Residue replacements in a nanobody designed against NapD

The target was the bacterial chaperone NapD: MPISGLVITFASQVEEHSAAIESLHEVPEIEIGNASGSKLAIVVDSADKRRDQQIWNMVRELPGVIDLAVAMVAFDEDNETAERESIRNLE

The starting nanobody, numbered sequentially along its chain, was: EVQLVESGGGLVQPGRSLTLSCAASGFTVSRNLVGWYRQAPGKQRELVAAIFRDRTDYADSVKGRFTISRDNAKNSIYLQMNSLRPEDTALYYCAALVLELLEQYWGQGTQVTVSS

Structure prediction before any mutation:
Amino acid sequence: MPISGLVITFASQVEEHSAAIESLHEVPEIEIGNASGSKLAIVVDSADKRRDQQIWNMVRELPGVIDLAVAMVAFDEDNETAERESIRNLE
Amino acid sequence: EVQLVESGGGLVQPGRSLTLSCAASGFTVSRNLVGWYRQAPGKQRELVAAIFRDRTDYADSVKGRFTISRDNAKNSIYLQMNSLRPEDTALYYCAALVLELLEQYWGQGTQVTVSS
């Protein structure tokens, strides 16, 4: 079951994006970490890879989010194969 | 100052077991995402195992053979490696995403060599 460590970057200070923060709180798989400036750390703990990718996509679509960096996640030795599978599944 | 210090690597025969240790300072392992990476010569670094809260995650290549664990009193994490294979030969790094600092940290690594 995948665990992902992600860093969200907002367009401005995190505390100015309360609607997005409330949306994150509604996702049981998300643990919200600390904020610093425009950045917020989260941990996504989902049942399977498909759910993990759905959550990543939802986070990218939140109002005010301009970047989502993956800080801790597994990739196979051939990153091309893993990335192609992720792209096809992420729609 | 965040520090991660690995130990326990060595030369072992295939089919044997080894336990790696990682002592953390400057942050609390129980409140953060921590884990083990490995890098074999000529290959990309890959996540082997991670622990967050009471949840664990493993690379497919090690599932059923490796177990990550945490000792909060010692602020340490461990990797129990069973049924070792030559392809497990790598430099093993302790790593953490320290949520309060919004940064990933690495140790210096401990070498594991599985050979006859």
């Amino acid at each position: 079951m995948p665990i992902s460590g992600l860093v969200i970057t907002f367009a401005s200070q995190v505390e100015e994006h309360s609607a997005a923060i409330e949306s994150l709180h509604e996702v049981p798989e998300i643990e919200i970490g600390n904020a610093s400036g425009s950045k917020l750390a989260i941990v996504v703990d989902s049942a399977d890879k498909r759910r993990d990718q759905q959550i990543w996509n939802m986070v990218r679509e939140l109002p005010g989010v301009i970047d989502l960096a993956v800080a801790m996640v597994a990739f196979d030795e051939d990153n091309e194969t893993a990335e192609r599978e992720s792209i096809r599944n992420l729609e | 100052e965040v520090q991660l210090v690995e130990s326990g690597g060595g030369l072992v025969q295939p089919g044997r077991s080894l336990t790696l240790s990682c002592a953390a300072s400057g942050f609390t392992v129980s409140r953060n995402l921590v884990g083990w990476y490995r890098q074999a010569p000529g290959k990309q670094r890959e996540l082997v195992a991670a622990i967050f809260r009471d949840r664990t995650d493993y690379a497919d290549s090690v599932k059923g053979r490796f177990t990550i664990s945490r000792d909060n009193a010692k602020n340490s994490i461990y990797l129990q490696m069973n049924s070792l294979r030559p392809e497990d030969t790598a430099l093993y790094y302790c790593a953490a995403l320290v949520l309060e600092l919004l940064e990933q940290y690495w140790g210096q690594g401990t070498q594991v060599t599985v050979s006859s």

All structures and binding outcomes described here were computed rather than measured.

The first round made the replacement L97F in the binder's CDR3, where leucine lay against target G5, A71 and M72. Computed binding went up sharply, and this design became the template. Phenylalanine kept those contacts and also reached target L6, V7 and A41, while binder E100 gained a backbone hydrogen bond to target N34. Glycine and alanine leave room on the face of a sheet, and the broad ring probably filled it better than leucine had.

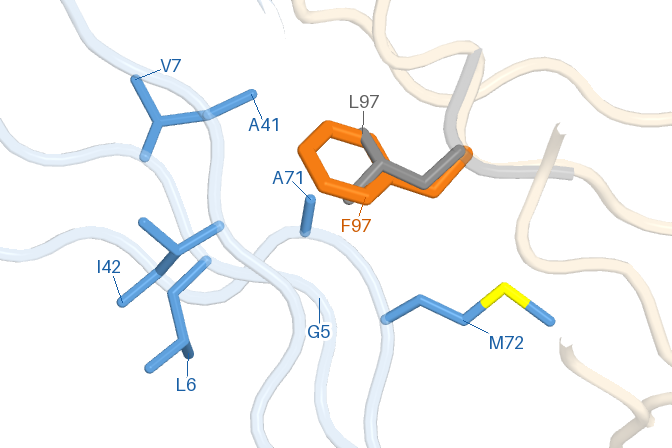
L97F near target G5, V7, A41 and M72, with the old side chain gray, the new one orange and target residues blue. In every panel, a dashed line is a polar contact in that particular model; a bond that most other predictions lack is treated as absent in the text.

Round two tried L33F in CDR1, at a leucine that touched target I3 and M72. Predicted binding was weaker, so leucine stayed. The ring added target S4, G5 and V43, but binder Y37, L47 and F52 lost their respective contacts with target M72, V73 and E31. The extra bulk may have shifted the surrounding interface.

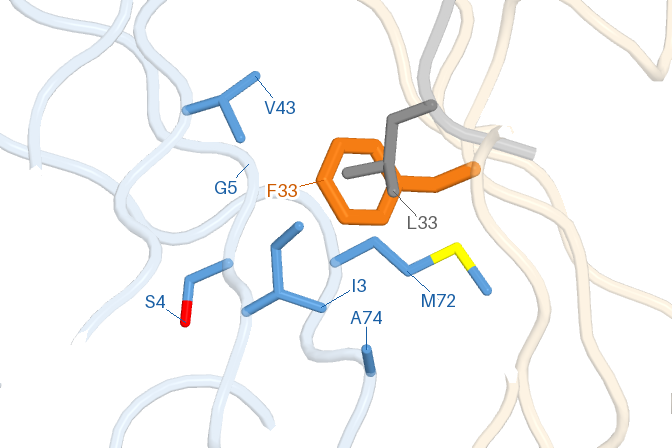
L33F beside target I3, S4, G5, V43 and M72.

In round three, L33T put threonine in place of the same leucine over target I3 and M72. The calculation strongly disfavored it and produced no reliable model of the complex. Threonine is shorter and partly polar, and presumably could not cover these hydrophobic side chains as leucine did.

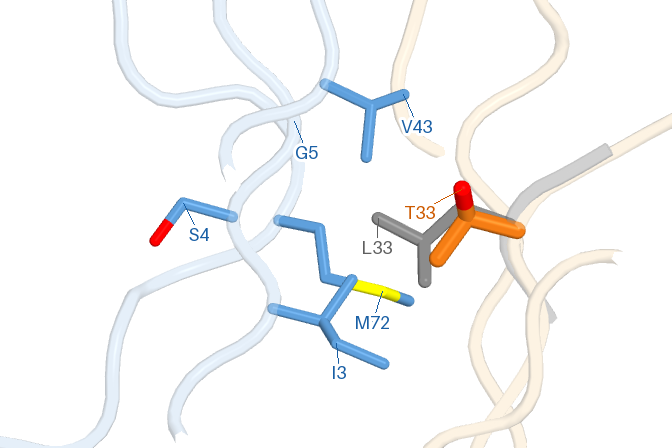
L33T with target I3, V43 and M72.

Round four moved to CDR2 with R53Y, replacing an arginine that formed a salt bridge with target E31. Computed binding was essentially unchanged, and the template was kept. Tyrosine only grazed E31, which suggested that the salt bridge had contributed little, as is common when water competes for a charged pair.

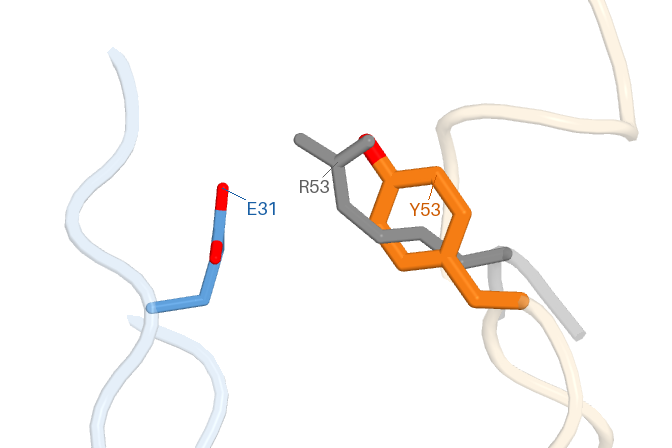
R53Y next to target E31.

Round five exchanged that arginine, still paired with target E31 in the template, for lysine (R53K). Predicted binding stayed about level, and the replacement was not carried forward. Lysine preserved the salt bridge. Since keeping and losing the charge gave similar results, this position seemed to have little influence.

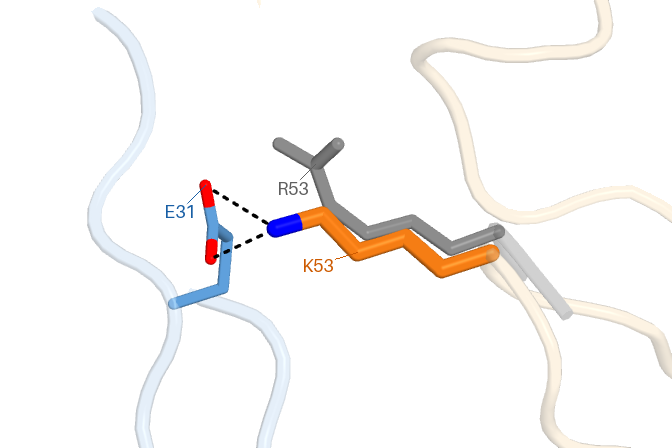
R53K next to target E31.

Round six tested F52H in CDR2, where phenylalanine rested on target I3, E31 and V43. The calculation had no clear preference, and F52 remained. Histidine kept the V43 contact, lost I3 and hydrogen-bonded to E31, so a polar gain may have roughly offset a hydrophobic loss.

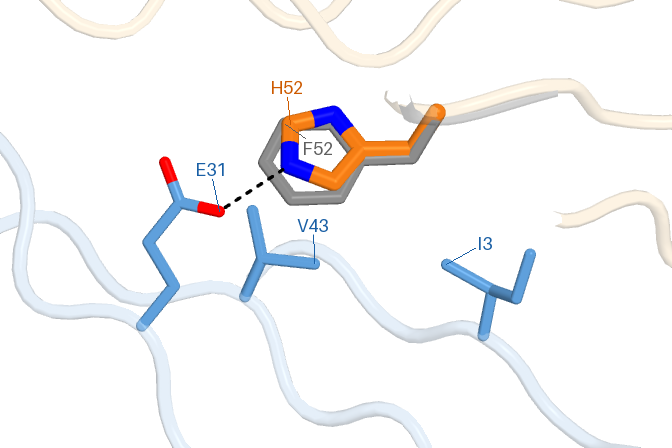
F52H among target I3, E31 and V43.

Round seven introduced F97Q, replacing the ring that spanned target G5, L6, V7, A41, A71 and M72. Computed binding went down steeply, and the template stood. The nanobody could not be placed on the target with confidence. A flexible, polar amide was probably a poor match for a patch with only nonpolar side chains.

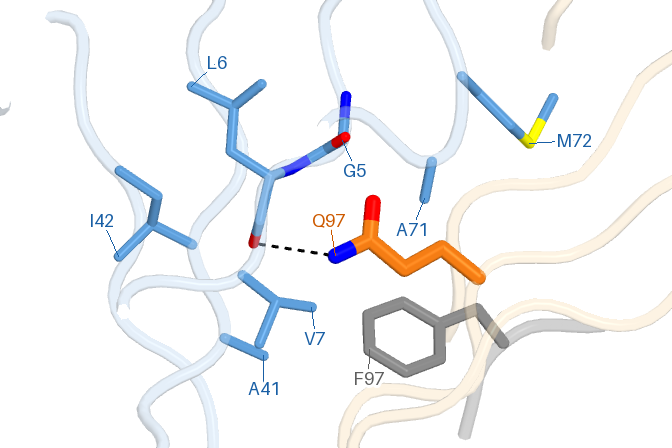
F97Q with target G5, L6, V7, A41, A71 and M72.

In round eight, F97V substituted valine for the phenylalanine on that same patch. Predicted binding was much weaker, and phenylalanine was retained. Again there was no trustworthy arrangement to inspect. Hydrophobic character alone appeared insufficient, as valine has less reach than even the original leucine.

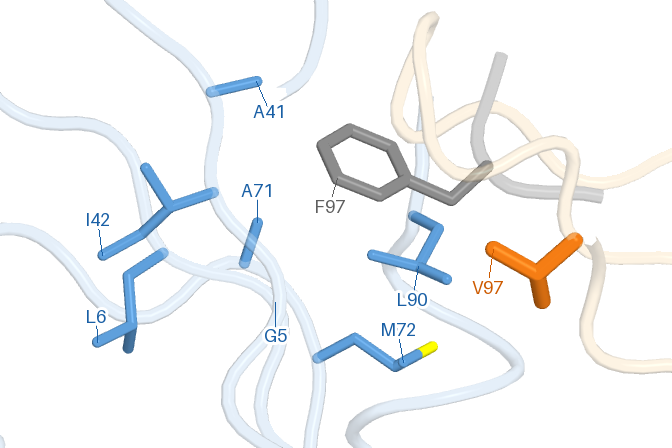
F97V with target G5, L6, A41, A71 and M72.

Round nine combined R55S in CDR2 with Q104L in CDR3. The arginine had formed a salt bridge with target D45, while the glutamine had touched target A71 and M72 and hydrogen-bonded to the A71 backbone. The pair was favored by the calculation, and both entered the template. Serine hydrogen-bonded to D45 and leucine lay against M72. Binder L99 and L102 also picked up contacts with target A41 and S36, respectively. Shedding two long polar side chains may have let the loops settle more closely, but neither replacement was tested alone, so the credit could not be divided.

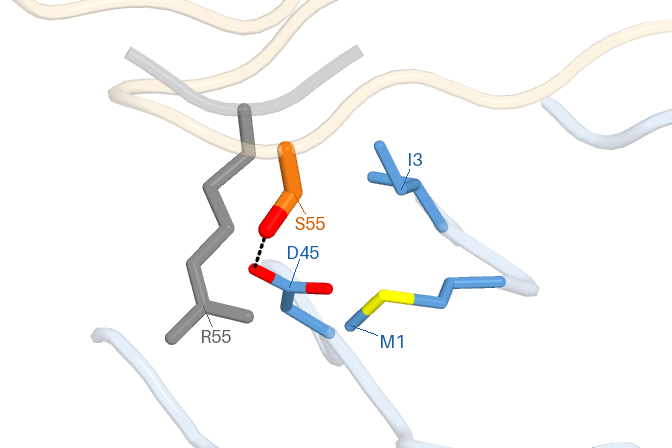
R55S near target M1, I3 and D45.

Round ten tried A95W at the base of CDR3, where alanine only brushed target M72. Computed binding went down by a large margin, and alanine stayed. Tryptophan did contact M72, and binder L47 gained target F75, but binder L33 and Y37 both lost M72, and binder D57 lost target M1. The indole likely crowded out residues that already surrounded M72.

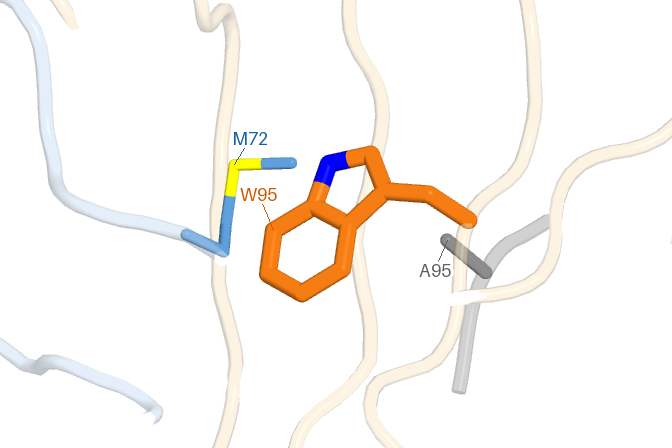
A95W beside target M72.

Round eleven made F97P, removing the ring that covered target G5, A41 and their neighbors. This was heavily disfavored by the calculation and was dropped. No dependable bound structure emerged. Proline lacks the reach of phenylalanine, and its constrained backbone may also have distorted CDR3.

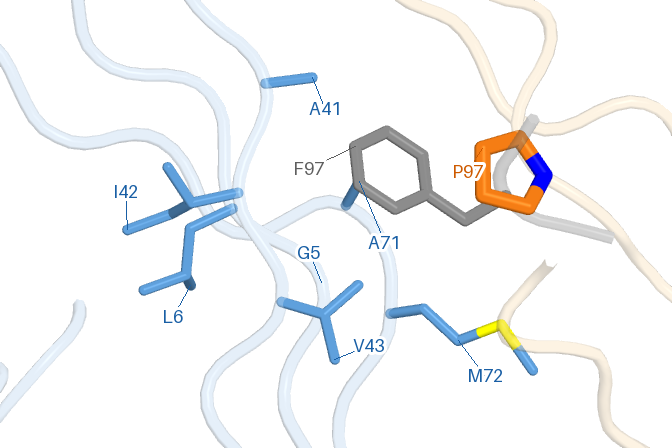
F97P laid onto the template's pose, with target G5, L6, A41, A71 and M72.

Round twelve paired F97W with L102Y. The phenylalanine occupied the patch around target G5, and the leucine, further along CDR3, touched target N34, S36, K39, L40 and A41. Predicted binding was weaker, and neither was adopted. Tryptophan lost target L6 but hydrogen-bonded to the backbone of target I42, while tyrosine traded target N34 for V7. Elsewhere, contacts formed with target D45 and F75, but binder L47 left target V73 and binder D57 lost its hydrogen bond to target I3. The larger rings may have nudged the whole nanobody, though either could have been responsible.

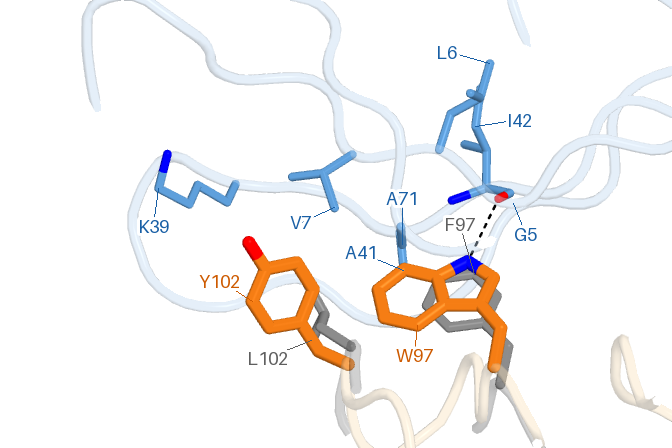
F97W and L102Y among target G5, V7, K39, A41 and I42.

In round thirteen, L33T was combined with A50S in CDR2. The leucine sat on target I3 and M72, which the alanine touched only lightly. Computed binding went far down, leaving the template as it was. The model of the complex was too uncertain to yield contacts. L33T alone had behaved the same way, so serine evidently did not compensate, and its own effect remained unknown.

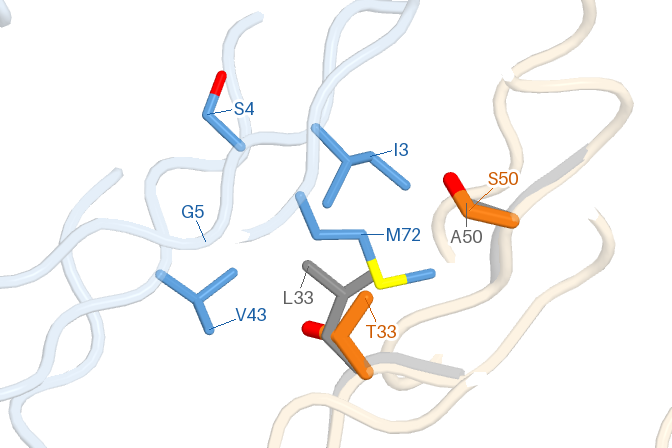
L33T and A50S laid onto the template's pose, with target I3, V43 and M72.

Round fourteen brought together V34W in CDR1 and S55I. The valine had made marginal contact with target M72, and the serine had hydrogen-bonded to target D45. The calculation strongly disfavored the pair, and it was set aside. Tryptophan still scarcely met M72, while isoleucine lay against target I3 and D45 without the hydrogen bond. Binder F52 lost I3, binder D57 lost its bond to the I3 backbone, and binder F97 lost M72. Position 34 usually points into a nanobody's core, where tryptophan could have disturbed the fold, but a nonpolar group against D45 was also a plausible cause.

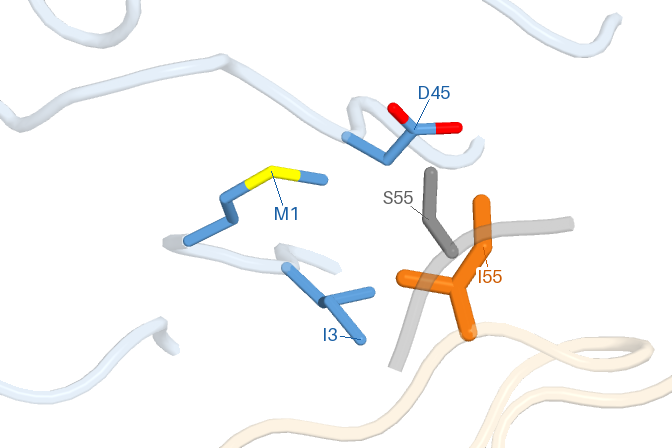
S55I near target M1, I3 and D45.

Round fifteen tested L99Y in CDR3. This leucine contacted target G33, A41 and V43, and its backbone hydrogen-bonded to that of target N34. Predicted binding was far weaker, so leucine was kept. Tyrosine retained G33 and V43, reached target I32 and hydrogen-bonded to target E31, but lost A41 and the backbone bond. Accommodating the longer side chain probably pulled the loop out of its pairing with the target strand.

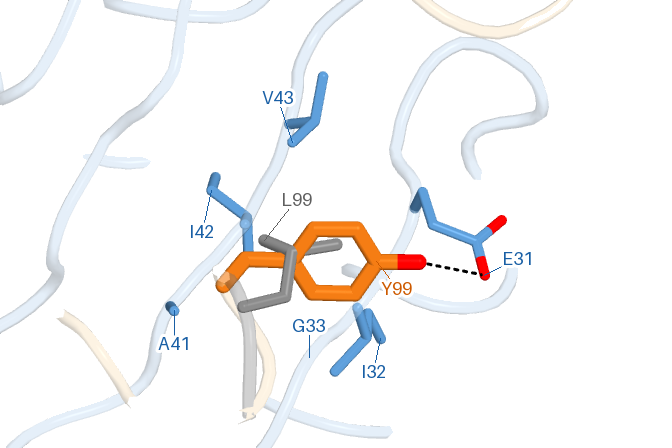
L99Y among target E31, I32, G33, A41 and V43.

Round sixteen made D57W in CDR2, where aspartate touched target M1, P2 and I3 and hydrogen-bonded to the I3 backbone. Computed binding went up, and the replacement joined the template. Tryptophan gave up those contacts and lay on target A74 and F75 instead. Binder F52 gained target D45 and binder F97 gained target V43, while binder L47 lost target V73 and binder F97 and L104 lost target M72. Burying the indole against a hydrophobic patch apparently outweighed the losses.

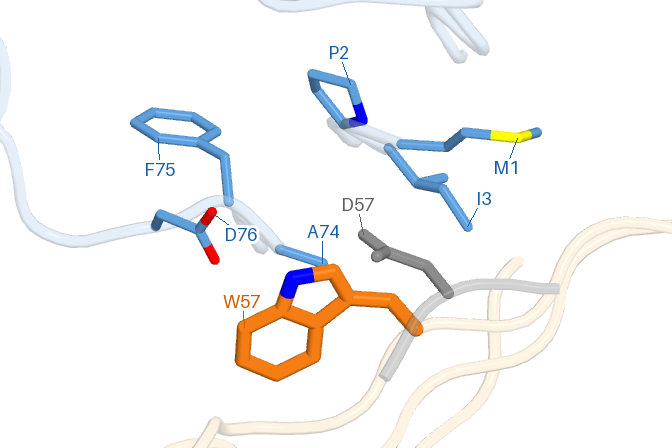
D57W with target M1, P2, I3, A74 and F75.

The best design overall carried R55S, D57W, L97F and Q104L. Its interface was modelled with confidence, and its predicted binding was much stronger than that of the starting nanobody. Its sequence was: EVQLVESGGGLVQPGRSLTLSCAASGFTVSRNLVGWYRQAPGKQRELVAAIFRDSTWYADSVKGRFTISRDNAKNSIYLQMNSLRPEDTALYYCAAFVLELLELYWGQGTQVTVSS

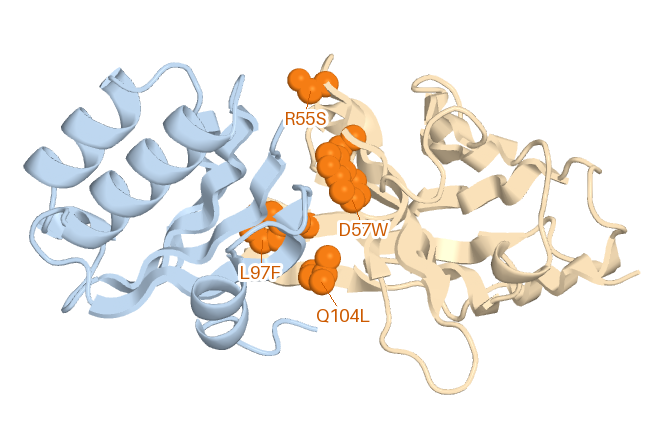
The final complex, with the target pale blue, the binder pale orange and the side chains that differ from the start as orange spheres.

Taken together, the predictions favored a binder that covered the nonpolar face of NapD's strands with hydrophobic side chains of closely matched size. The clearest preference was for phenylalanine at binder position 97, over target G5, V7, A41 and A71. Leucine was preferred at 33, against target I3 and M72, and at 99, where the backbone paired with target N34. Tryptophan at 57 extended the coverage across target A74 and F75. Serine at 55, bonded to target D45, and leucine at 104 were favored as a pair, while positions 52 and 53, near target E31, tolerated the replacements tried.

The predictions argued against small, polar or proline residues at 97, threonine or phenylalanine at 33, tryptophan at 95 and tyrosine at 99. They also disfavored F97W with L102Y, and V34W with S55I. Added bulk was favored where the target appeared to offer uncovered hydrophobic surface, and was best avoided where it seemed to displace neighboring side chains or break the backbone pairing with target N34.